Student: A lysine on a helix of the target, a bacterial glutaredoxin domain-containing protein, reaches between acidic side chains of an antibody Fv. How do mutations around it change the interface?

Target: MTRGVDEIYVAKGKKAVHLDLKASRPGKAELLALLLGPTGGLRAPTLRVGRTLLVGFNEEAYAKILK

Starting antibody: VH: EVQLVESGGGLVQPGGSLRLSCAASGFTISQLAIHWVRQAPGKGLEWVAEFMIQVGIIYYADSVKGRFTISADTSKNTAYLQMNSLRAEDTAVYYCARDPRYSGGGKPVFAIKYWGQGTLVTVSS VL: DIQMTQSPSSLSASVGDRVTITCRASQSISSYLAWYQQKPGKAPKLLIYSASRLASGVPSRFSGSRSGTDFTLTISSLQPEDFATYYCQQYYYSPYTFGQGTKVEIK

Co-folded model of the target and the binder:
């Protein structure tokens, strides 16, 4: 049974964008543009840790979530 | 051919629970968003929930938050709506629907395009 | 939440009439506005997306337009099969609210 996530960290260059899905409501098109690659799939790499999604590689986000 | 088939509706007493199913065929739900939309008898359309399954993002209408849970079983290509603590005002035809991230003709369409035929939920003593 | 105020609630018109239905968003939704047609006992059918783009298979007598937060669905020459209820929906961000609906009756 697939369930949702509570937050997403998205790599954007050397920065990470943090999306707290319980606290904010980004526009749908803007959100998907941030998360999806040119073919409509999730940007690589993507890792799910519990209820946290990590989209794209960002060293700080990985260190924070994978500790 | 794209199809969505809802099931699991019926008569239930207030405070009861039901689980609705949305069986999809002709596409893979894991790469799309599934919506639930309801319509009370003689009334307008009300958006209930969205699951953007690929990205794991779920939103609910305030009227159902905390009582309804949307989920999916991608191995069965089926989405679900678990409805708990049902109230008389939850009486409605429940549609599952999808918005395509692609149009099938190459143009993206983010609006809800494909709808099931609905399943009736009646909450009454 | 974004409120969608749709008007009129109902109208009667003759075959061949030009029919206009309006929907106003309580805040900017860009062009993320869809129009649906629903006939009794049936699921809604997508007519217009992105405020003005005609969905596949929809007759060209249907059109949509946007002016700021005001959106219009137009049926240029009403046909007997256009008897239905019409809904707008914003899909900019959740909750993806619908207008109240407009019932179109053909005289």
């Amino acid at each position: 049974m697939t369930r949702g996530v509570d937050e997403i960290y998205v790599a954007k260059g050397k920065k990470a964008v943090h999306l707290d899905l319980k606290a904010s409501r980004p526009g749908k098109a803007e959100l998907l543009a941030l998360l999806l690659g040119p073919t409509g799939g999730l940007r690589a790499p993507t890792l799910r840790v519990g209820r946290t999604l990590l989209v794209g590689f960002n060293e700080e986000a990985y260190a924070k979530i994978l500790k | 051919e794209v199809q969505l088939v809802e099931s699991g509706g019926g008569l239930v007493q207030p405070g009861g629970s039901l689980r609705l199913s949305c069986a999809a065929s002709g596409f893979t739900i894991s790469q799309l968003a599934i919506h639930w939309v309801r319509q009370a008898p003689g009334k307008g359309l009300e958006w209930v929930a969205e699951f953007m399954i690929q990205v794991g993002i779920i939103y609910y209408a305030d009227s159902v938050k905390g009582r309804f849970t949307i989920s999916a079983d991608t191995s069965k290509n089926t989405a679900y709506l678990q409805m708990n603590s049902l109230r008389a005002e939850d009486t409605a035809v429940y549609y599952c629907a999808r918005d395509p991230r692609y149009s099938g003709g190459g143009k993206p369409v983010f609006a809800i395009k494909y709808w099931g035929q609905g399943t009736l939920v009646t909450v009454s003593s | 939440d974004i409120q969608m105020t749709q008007s009129p609630s109902s109208l009667s018109a003759s075959v061949g009439d030009r029919v206009t239905i309006t929907c106003r968003a309580s805040q900017s939704i860009s062009s993320y506005l869809a129009w649906y047609q629903q006939k009794p006992g049936k699921a809604p059918k997508l007519l217009i997306y992105s405020a003005s783009r005609l969905a596949s298979g929809v007759p060209s007598r249907f059109s949509g337009s946007r002016s700021g937060t005001d959106f219009t669905l137009t049926i240029s020459s009403l046909q007997p099969e256009d008897f239905a209820t019409y809904y707008c929906q914003q899909y900019y961000y959740s909750p993806y609210t619908f207008g109240q609906g407009t019932k179109v009756e053909i005289k």

Tutor: That is target Lys28, salt-bridged to heavy-chain Glu50 and Asp99. All structures and outcomes here come from prediction, not measurement, and real binding may differ. Numbering is sequential along each chain, and residues without a heavy-chain or light-chain label are the target's.

Student: Heavy-chain Val55 in CDR-H2 touches Leu35 and Leu42, heavy-chain Phe110 in CDR-H3 touches Ala29 and Leu32, and light-chain Tyr32 touches Ala29. What do heavy-chain Val55→Phe and Phe110→Tyr with light-chain Tyr32→Glu do?

Tutor: They are predicted to boost binding, and this variant becomes the working design. Heavy-chain Phe55 additionally reaches Leu32, Leu36 and Leu53, heavy-chain Tyr110 adds Lys28, and light-chain Glu32 only grazes Ala29. The phenyl ring probably fills the leucine patch better, though no mutation is isolated.

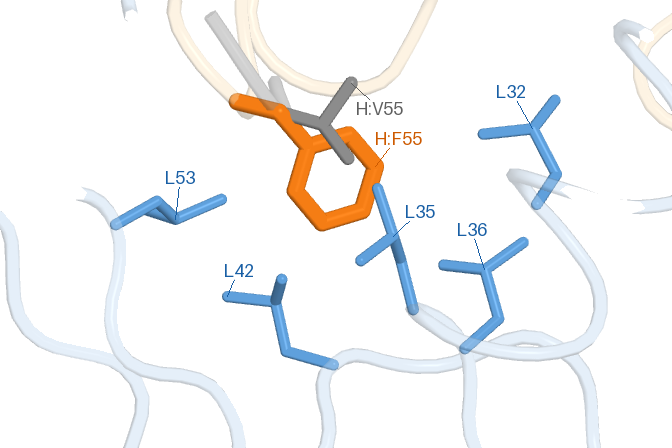
Heavy-chain Val55→Phe, old side chain gray and new orange, with target Leu32, Leu35, Leu36, Leu42 and Leu53 in blue. Dashes in these pictures mark polar contacts in a single prediction; the discussion ignores those that don't recur across predictions.

Student: Light-chain Tyr92 in CDR-L3 rests on Gly27 and hydrogen-bonds to Lys28, backbone to backbone. What about light-chain Tyr92→Ser with heavy-chain Phe55→Leu and Tyr110→Leu?

Tutor: That is computed to be unfavorable. Heavy-chain Leu110 keeps its neighbors, but heavy-chain Leu55 reaches only Leu35 and Leu42, and light-chain Ser92 retains just the backbone bond. Lost aromatic packing is a likely cause.

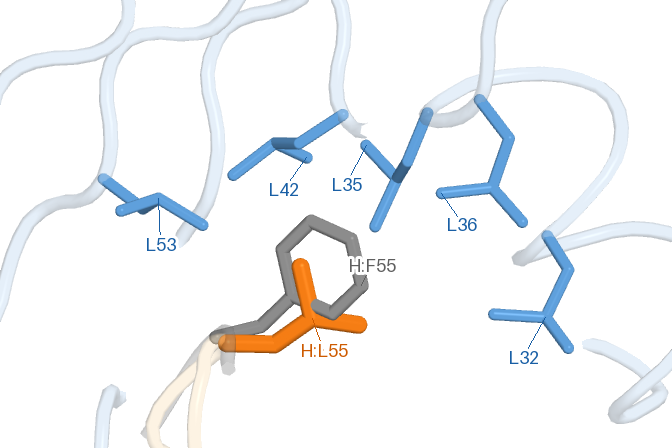
Heavy-chain Phe55→Leu among target Leu32, Leu35, Leu36, Leu42 and Leu53.

Student: Heavy-chain Gln54 lies against Leu42, while light-chain Tyr93 and Ser94 contact Arg25. Suppose we take heavy-chain Gln54→Lys with light-chain Tyr93→Thr and Ser94→Ala?

Tutor: Predicted binding is about unchanged, so the working design stays. Heavy-chain Lys54 still meets Leu42, and light-chain Thr93 bonds to the backbone of Arg25 and Pro26. Light-chain Ala94 keeps its backbone hydrogen bond to Arg25, which needs no hydroxyl.

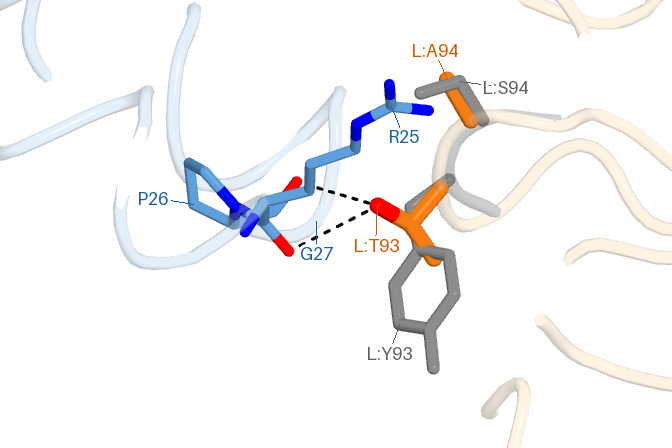
Light-chain Tyr93→Thr and Ser94→Ala beside target Arg25, Pro26 and Gly27.

Student: And heavy-chain Tyr110→Arg with light-chain Ser94→Asp and Tyr96→Asp? Light-chain Tyr96 just brushes Lys28.

Tutor: This is predicted to diminish binding greatly. The antibody shifts, and although light-chain Asp96 salt-bridges Lys28, heavy-chain Arg110 puts a positive charge near that lysine. Light-chain Asp94 trades its Arg25 bond for contact with Lys28. Repulsion and displacement may outweigh the new bridge.

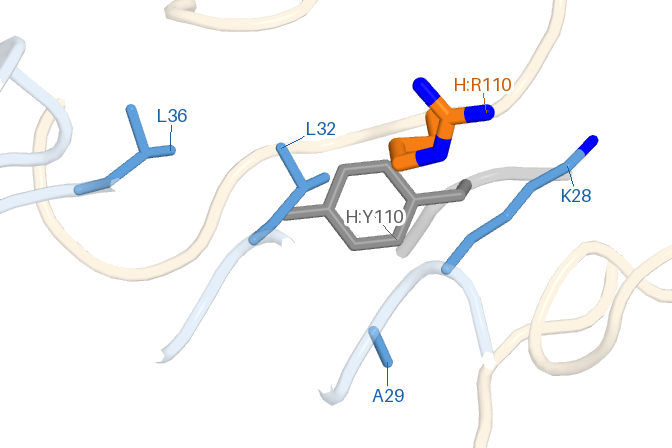
Heavy-chain Tyr110→Arg near target Lys28, Ala29, Leu32 and Leu36.

Student: Heavy-chain Ile57 touches Leu21, and heavy-chain Ile58 touches Gly4. How do heavy-chain Phe55→Tyr, Ile57→Phe and Ile58→Thr fare?

Tutor: They are computed to be strongly unfavorable. In a shifted pose, heavy-chain Tyr55 loses Leu35 and Leu53, heavy-chain Phe57 meets Thr2 and Leu35, and heavy-chain Thr58 hardly engages. The backbone bond from heavy-chain Gly56 to Val5 breaks, suggesting that the bulkier loop seats poorly.

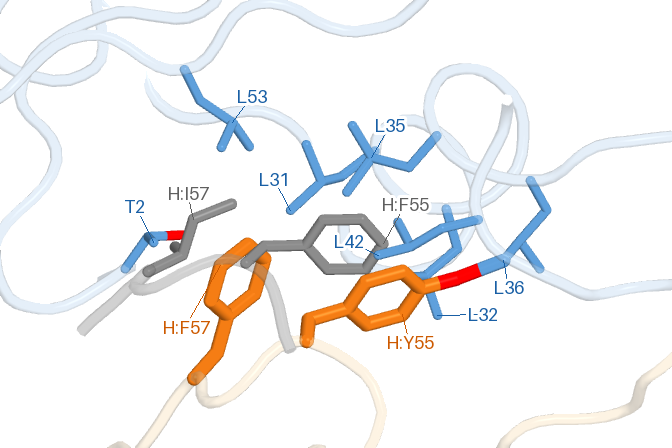
Heavy-chain Phe55→Tyr and Ile57→Phe with target Thr2, Leu32, Leu35 and Leu42.

Student: What about heavy-chain Gly56→Leu, at that Val5 bond, with light-chain Ser94→Glu by Arg25 and light-chain Tyr96→Lys by Lys28?

Tutor: Binding is predicted to diminish sharply. No reliable pose emerges, so contacts cannot explain it. A lysine placed near Lys28 might repel it.

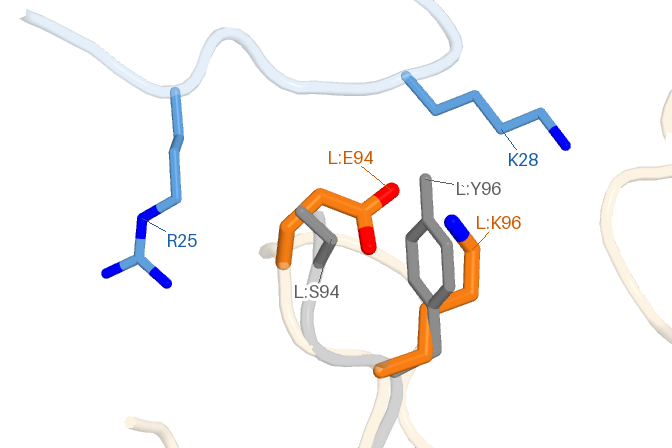
Light-chain Ser94→Glu and Tyr96→Lys, overlaid on the working design's pose, near target Arg25 and Lys28.

Student: Light-chain Ser30 in CDR-L1 has no stable contact. What if light-chain Ser30→Arg and Ser94→Ala join heavy-chain Gln54→Met, beside Leu42?

Tutor: The combination is computed to be favorable and becomes the working design. Light-chain Arg30 salt-bridges Glu30, heavy-chain Met54 lies against Leu42, and light-chain Ala94 skims Arg25. The new charge pair and a more hydrophobic partner for the leucine may both help.

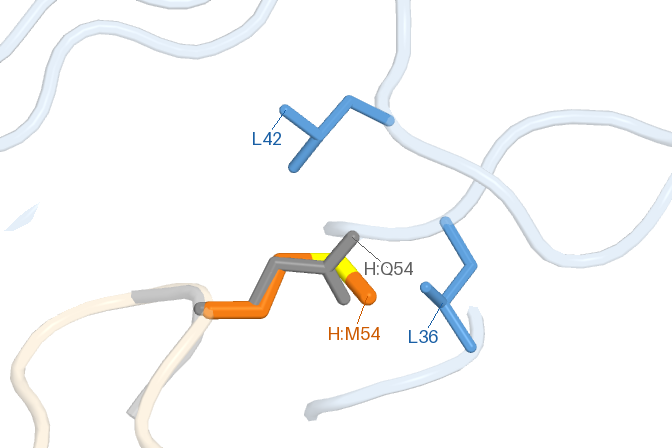
Heavy-chain Gln54→Met beside target Leu36 and Leu42.

Student: Heavy-chain Pro108 and Val109 lack consistent contacts, and light-chain Tyr93 leans on Arg25. What comes of heavy-chain Pro108→Asp and Val109→Thr with light-chain Tyr93→Val?

Tutor: They are predicted to boost binding, and all enter the working design. Light-chain Val93 still meets Arg25, while the new heavy-chain residues make little or no contact. Elsewhere, heavy-chain Tyr102 gains Leu32, heavy-chain Met54 gains Gly41, and heavy-chain Ser103 pairs backbones with Gly40. The benefit may be indirect, through CDR-H3's shape.

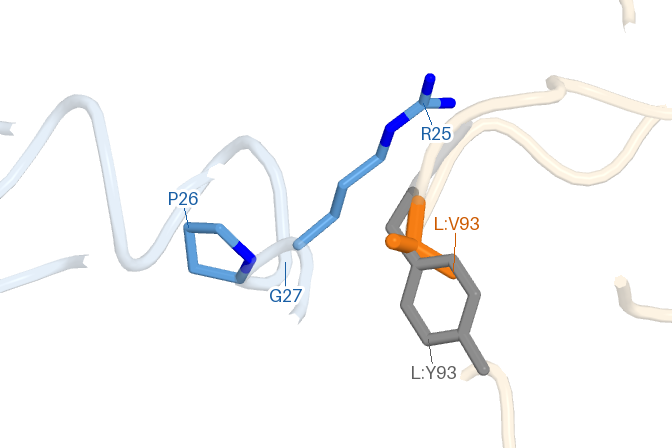
Light-chain Tyr93→Val beside target Arg25, Pro26 and Gly27.

Student: Consider heavy-chain Ile57→Lys, Asp99→Glu and Gly104→Leu. The old residues respectively touch Leu21, bridge to Lys28 and skim the loop from Leu36 to Gly40.

Tutor: The variant is computed to be very unfavorable. Heavy-chain Glu99 keeps the bridge, and heavy-chain Lys57 keeps Leu21 while bonding to Val5's backbone. Heavy-chain Leu104 finds no lasting contact, and the Gly40 bond disappears. Charge in hydrophobic surroundings or the loss of a flexible glycine could be responsible.

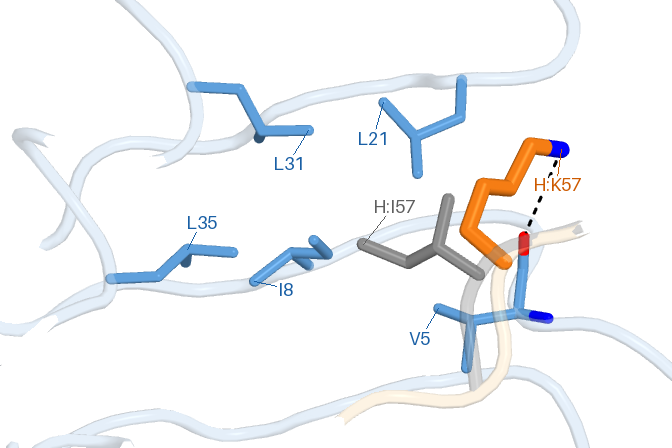
Heavy-chain Ile57→Lys with target Val5, Ile8, Leu21, Leu31 and Leu35.

Student: And heavy-chain Gly56→Glu, Asp99→Asn and Ser103→Val, at the links to Val5, Lys28 and Gly40?

Tutor: These are predicted to diminish binding. Heavy-chain Glu56 retains the Val5 bond and adds salt bridges to Arg3 and Arg48, but heavy-chain Asn99 releases Lys28 and heavy-chain Val103 loses the Gly40 bond. The new bridges apparently do not compensate.

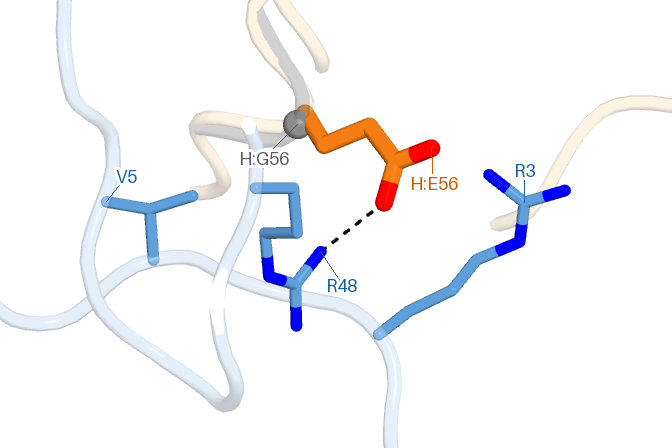
Heavy-chain Gly56→Glu near target Arg3, Val5 and Arg48.

Student: Heavy-chain Met54 covers Gly41 and Leu42, heavy-chain Phe55 the leucine patch, and heavy-chain Ile58 Gly4. What of heavy-chain Met54→Trp, Phe55→Val and Ile58→Asn?

Tutor: Together they are computed to be highly unfavorable. The tryptophan moves to Leu32, the valine reaches only Leu35 and Leu42, and the asparagine makes faint contact. Heavy-chain Tyr102 also leaves Leu32 and Leu36, so poorer hydrophobic coverage seems likely to matter.

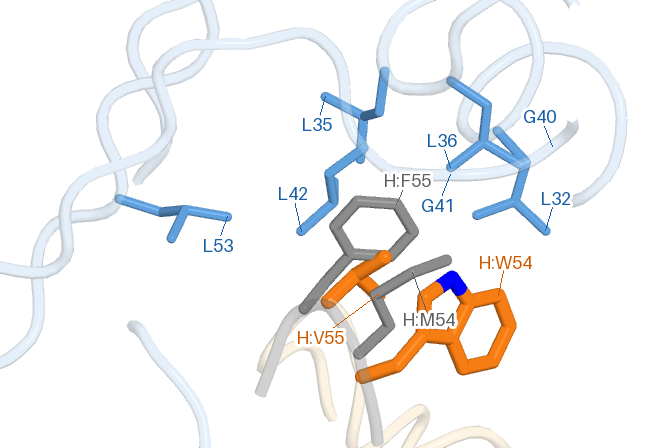
Heavy-chain Phe55→Val and Met54→Trp with target Leu32, Leu35, Gly41 and Leu42.

Student: Light-chain Tyr92 now also hydrogen-bonds to Glu30. How does light-chain Tyr92→Phe do with heavy-chain Phe55→Tyr and Ile57→Phe?

Tutor: It is predicted to diminish binding markedly. Heavy-chain Phe57 reaches widely, including Ile8 and Leu31, yet heavy-chain Tyr55 loses Leu36 and light-chain Phe92 loses Gly27 and Glu30. A hydroxyl may be unwelcome among leucines but useful beside the glutamate.

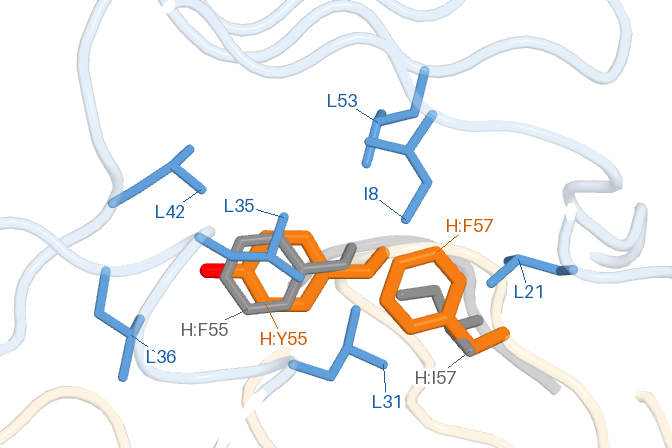
Heavy-chain Phe55→Tyr and Ile57→Phe with target Ile8, Leu21, Leu31 and Leu36.

Student: What about heavy-chain Ile57→Thr at Leu21, heavy-chain Tyr102→Glu at Leu32 and Leu36, and light-chain Tyr92→Trp at Gly27 and Glu30?

Tutor: That set is computed to be strongly unfavorable, and the antibody's placement becomes uncertain. Polar replacements plausibly suit the leucines poorly, but there are no dependable contacts to confirm it.

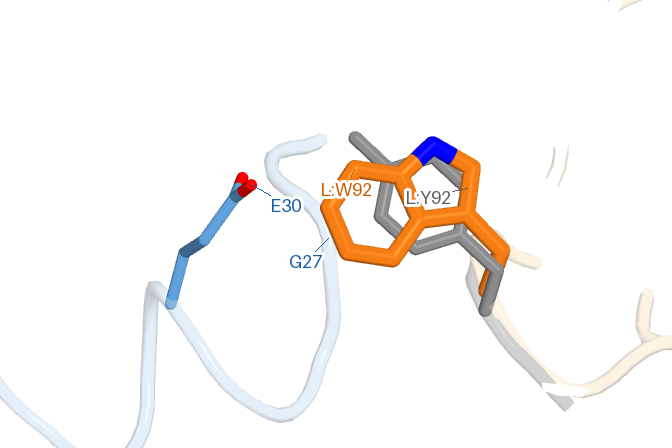
Light-chain Tyr92→Trp, overlaid on the working design's pose, near target Gly27 and Glu30.

Student: Heavy-chain Glu50 pairs with Lys28, light-chain Arg30 with Glu30, and light-chain Val93 touches Arg25. What follows from heavy-chain Glu50→Ala with light-chain Arg30→Tyr and Val93→Gly?

Tutor: Binding is predicted to diminish steeply, with no trustworthy arrangement to inspect. Removing the charged partners of Lys28 and Glu30 is a reasonable suspect.

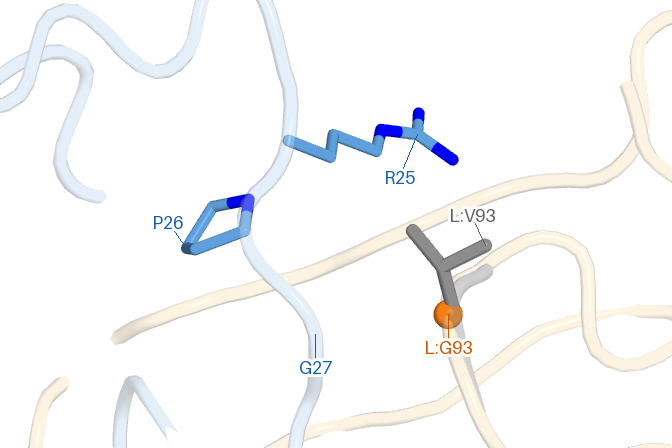
Light-chain Val93→Gly, overlaid on the working design's pose, beside target Arg25, Pro26 and Gly27.

Student: Heavy-chain Arg101 has no regular target partner, and heavy-chain Asp108 grazes Leu36. How about heavy-chain Arg101→Pro and Asp108→Pro with light-chain Val93→Thr?

Tutor: This is computed to be roughly neutral, and the working design stays. Light-chain Thr93 bonds to the backbone of Arg25 and Pro26, perhaps offsetting the loss of the Gly40 bond.

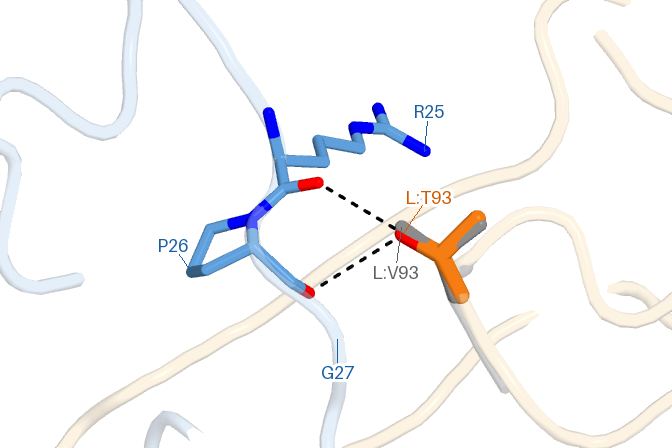
Light-chain Val93→Thr beside target Arg25, Pro26 and Gly27.

Student: Heavy-chain Tyr59 rests against Arg25, which light-chain Pro95 brushes. What do heavy-chain Phe55→Leu and Tyr59→Thr with light-chain Pro95→Tyr do?

Tutor: They are predicted to diminish binding greatly. Heavy-chain Leu55 again reaches only Leu35 and Leu42, heavy-chain Thr59 scarcely meets Arg25, and light-chain Tyr95 has no stable contact. Light-chain Ala94 also loses its backbone bond to Arg25, so both regions probably loosen.

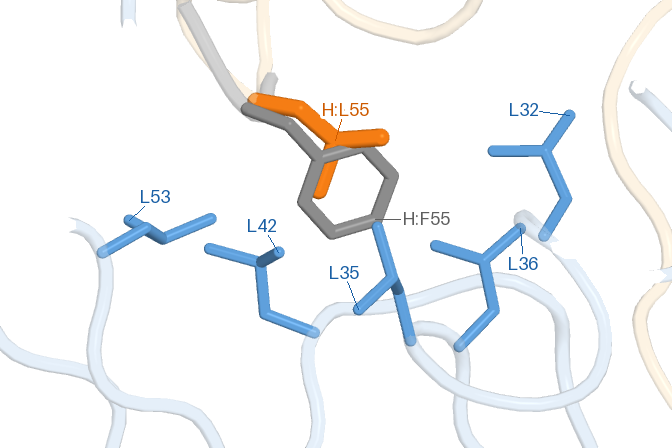
Heavy-chain Phe55→Leu among target Leu32, Leu35, Leu36, Leu42 and Leu53.

Student: Heavy-chain His35 in CDR-H1 lightly touches Lys28. What about heavy-chain His35→Tyr, Gly56→Val and Tyr102→Met?

Tutor: Predicted binding hardly changes, so these are not kept. Heavy-chain Tyr35 hydrogen-bonds to Lys28, and heavy-chain Val56 keeps the Val5 bond while meeting Arg48. Heavy-chain Met102 leaves the leucines and the Gly40 bond goes, so gains and losses may cancel.

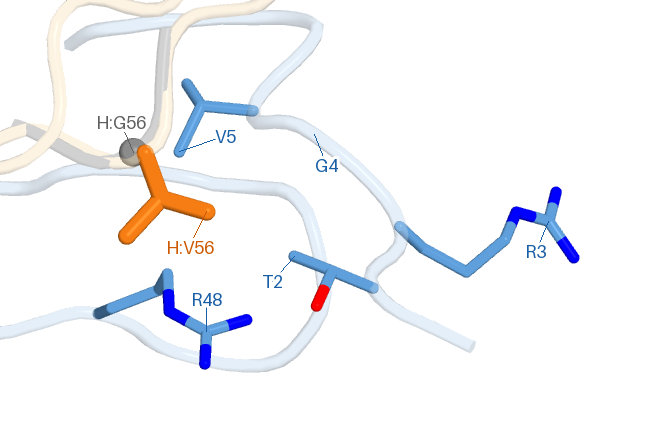
Heavy-chain Gly56→Val near target Arg3, Val5 and Arg48.

Student: And heavy-chain Phe55→His, Ile57→Trp and Asp108→Glu, facing the leucine patch, Leu21 and Leu36 respectively?

Tutor: They are computed to be very unfavorable. The pose is too uncertain to read, though a polar histidine among leucines and a bulky tryptophan nearby could each fit badly.

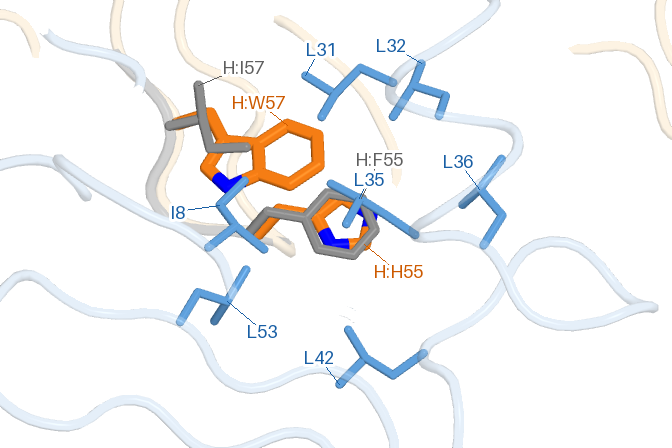
Heavy-chain Ile57→Trp and Phe55→His, overlaid on the working design's pose, with target Ile8, Leu31, Leu35 and Leu42.

Student: Which design comes out best overall?

Tutor: The working design with heavy-chain Gln54→Met, Val55→Phe, Pro108→Asp, Val109→Thr and Phe110→Tyr, plus light-chain Ser30→Arg, Tyr32→Glu, Tyr93→Val and Ser94→Ala. It is computed to be far more favorable than the start, with a confidently predicted interface.

Its sequence: VH: EVQLVESGGGLVQPGGSLRLSCAASGFTISQLAIHWVRQAPGKGLEWVAEFMIMFGIIYYADSVKGRFTISADTSKNTAYLQMNSLRAEDTAVYYCARDPRYSGGGKDTYAIKYWGQGTLVTVSS VL: DIQMTQSPSSLSASVGDRVTITCRASQSIRSELAWYQQKPGKAPKLLIYSASRLASGVPSRFSGSRSGTDFTLTISSLQPEDFATYYCQQYYVAPYTFGQGTKVEIK

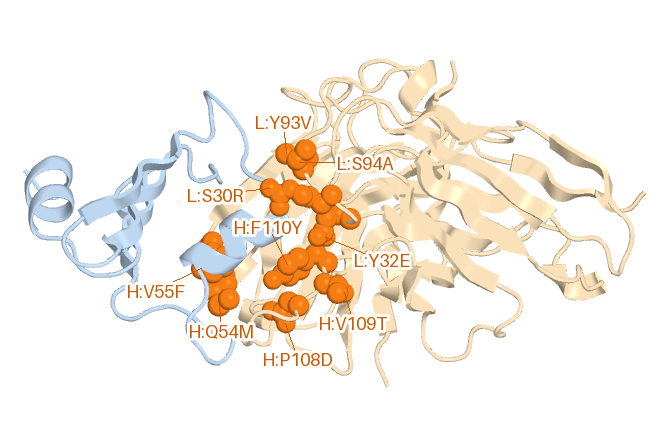
The whole final complex, target pale blue and antibody pale orange, with side chains that differ from the start as orange spheres.

Student: So what does this target want from a binder?

Tutor: Because mutations come in groups, each position's role is an inference. The predictions favor phenylalanine at heavy-chain 55, spanning Leu32, Leu35, Leu36, Leu42 and Leu53, supported by heavy-chain Met54, Ile57 and Tyr102. They favor acids at heavy-chain 50 and 99 for Lys28, tyrosines beside it at heavy-chain 110 and light-chain 92, and arginine at light-chain 30 for Glu30. Heavy-chain 56 and light-chain 94 bond through their backbones and seem to allow some variation, as does light-chain 93.

The predictions disfavor variants with smaller or more polar residues at heavy-chain 55, aromatic or polar ones at heavy-chain 57, positive charge next to Lys28, or the loss of that lysine's acidic partners.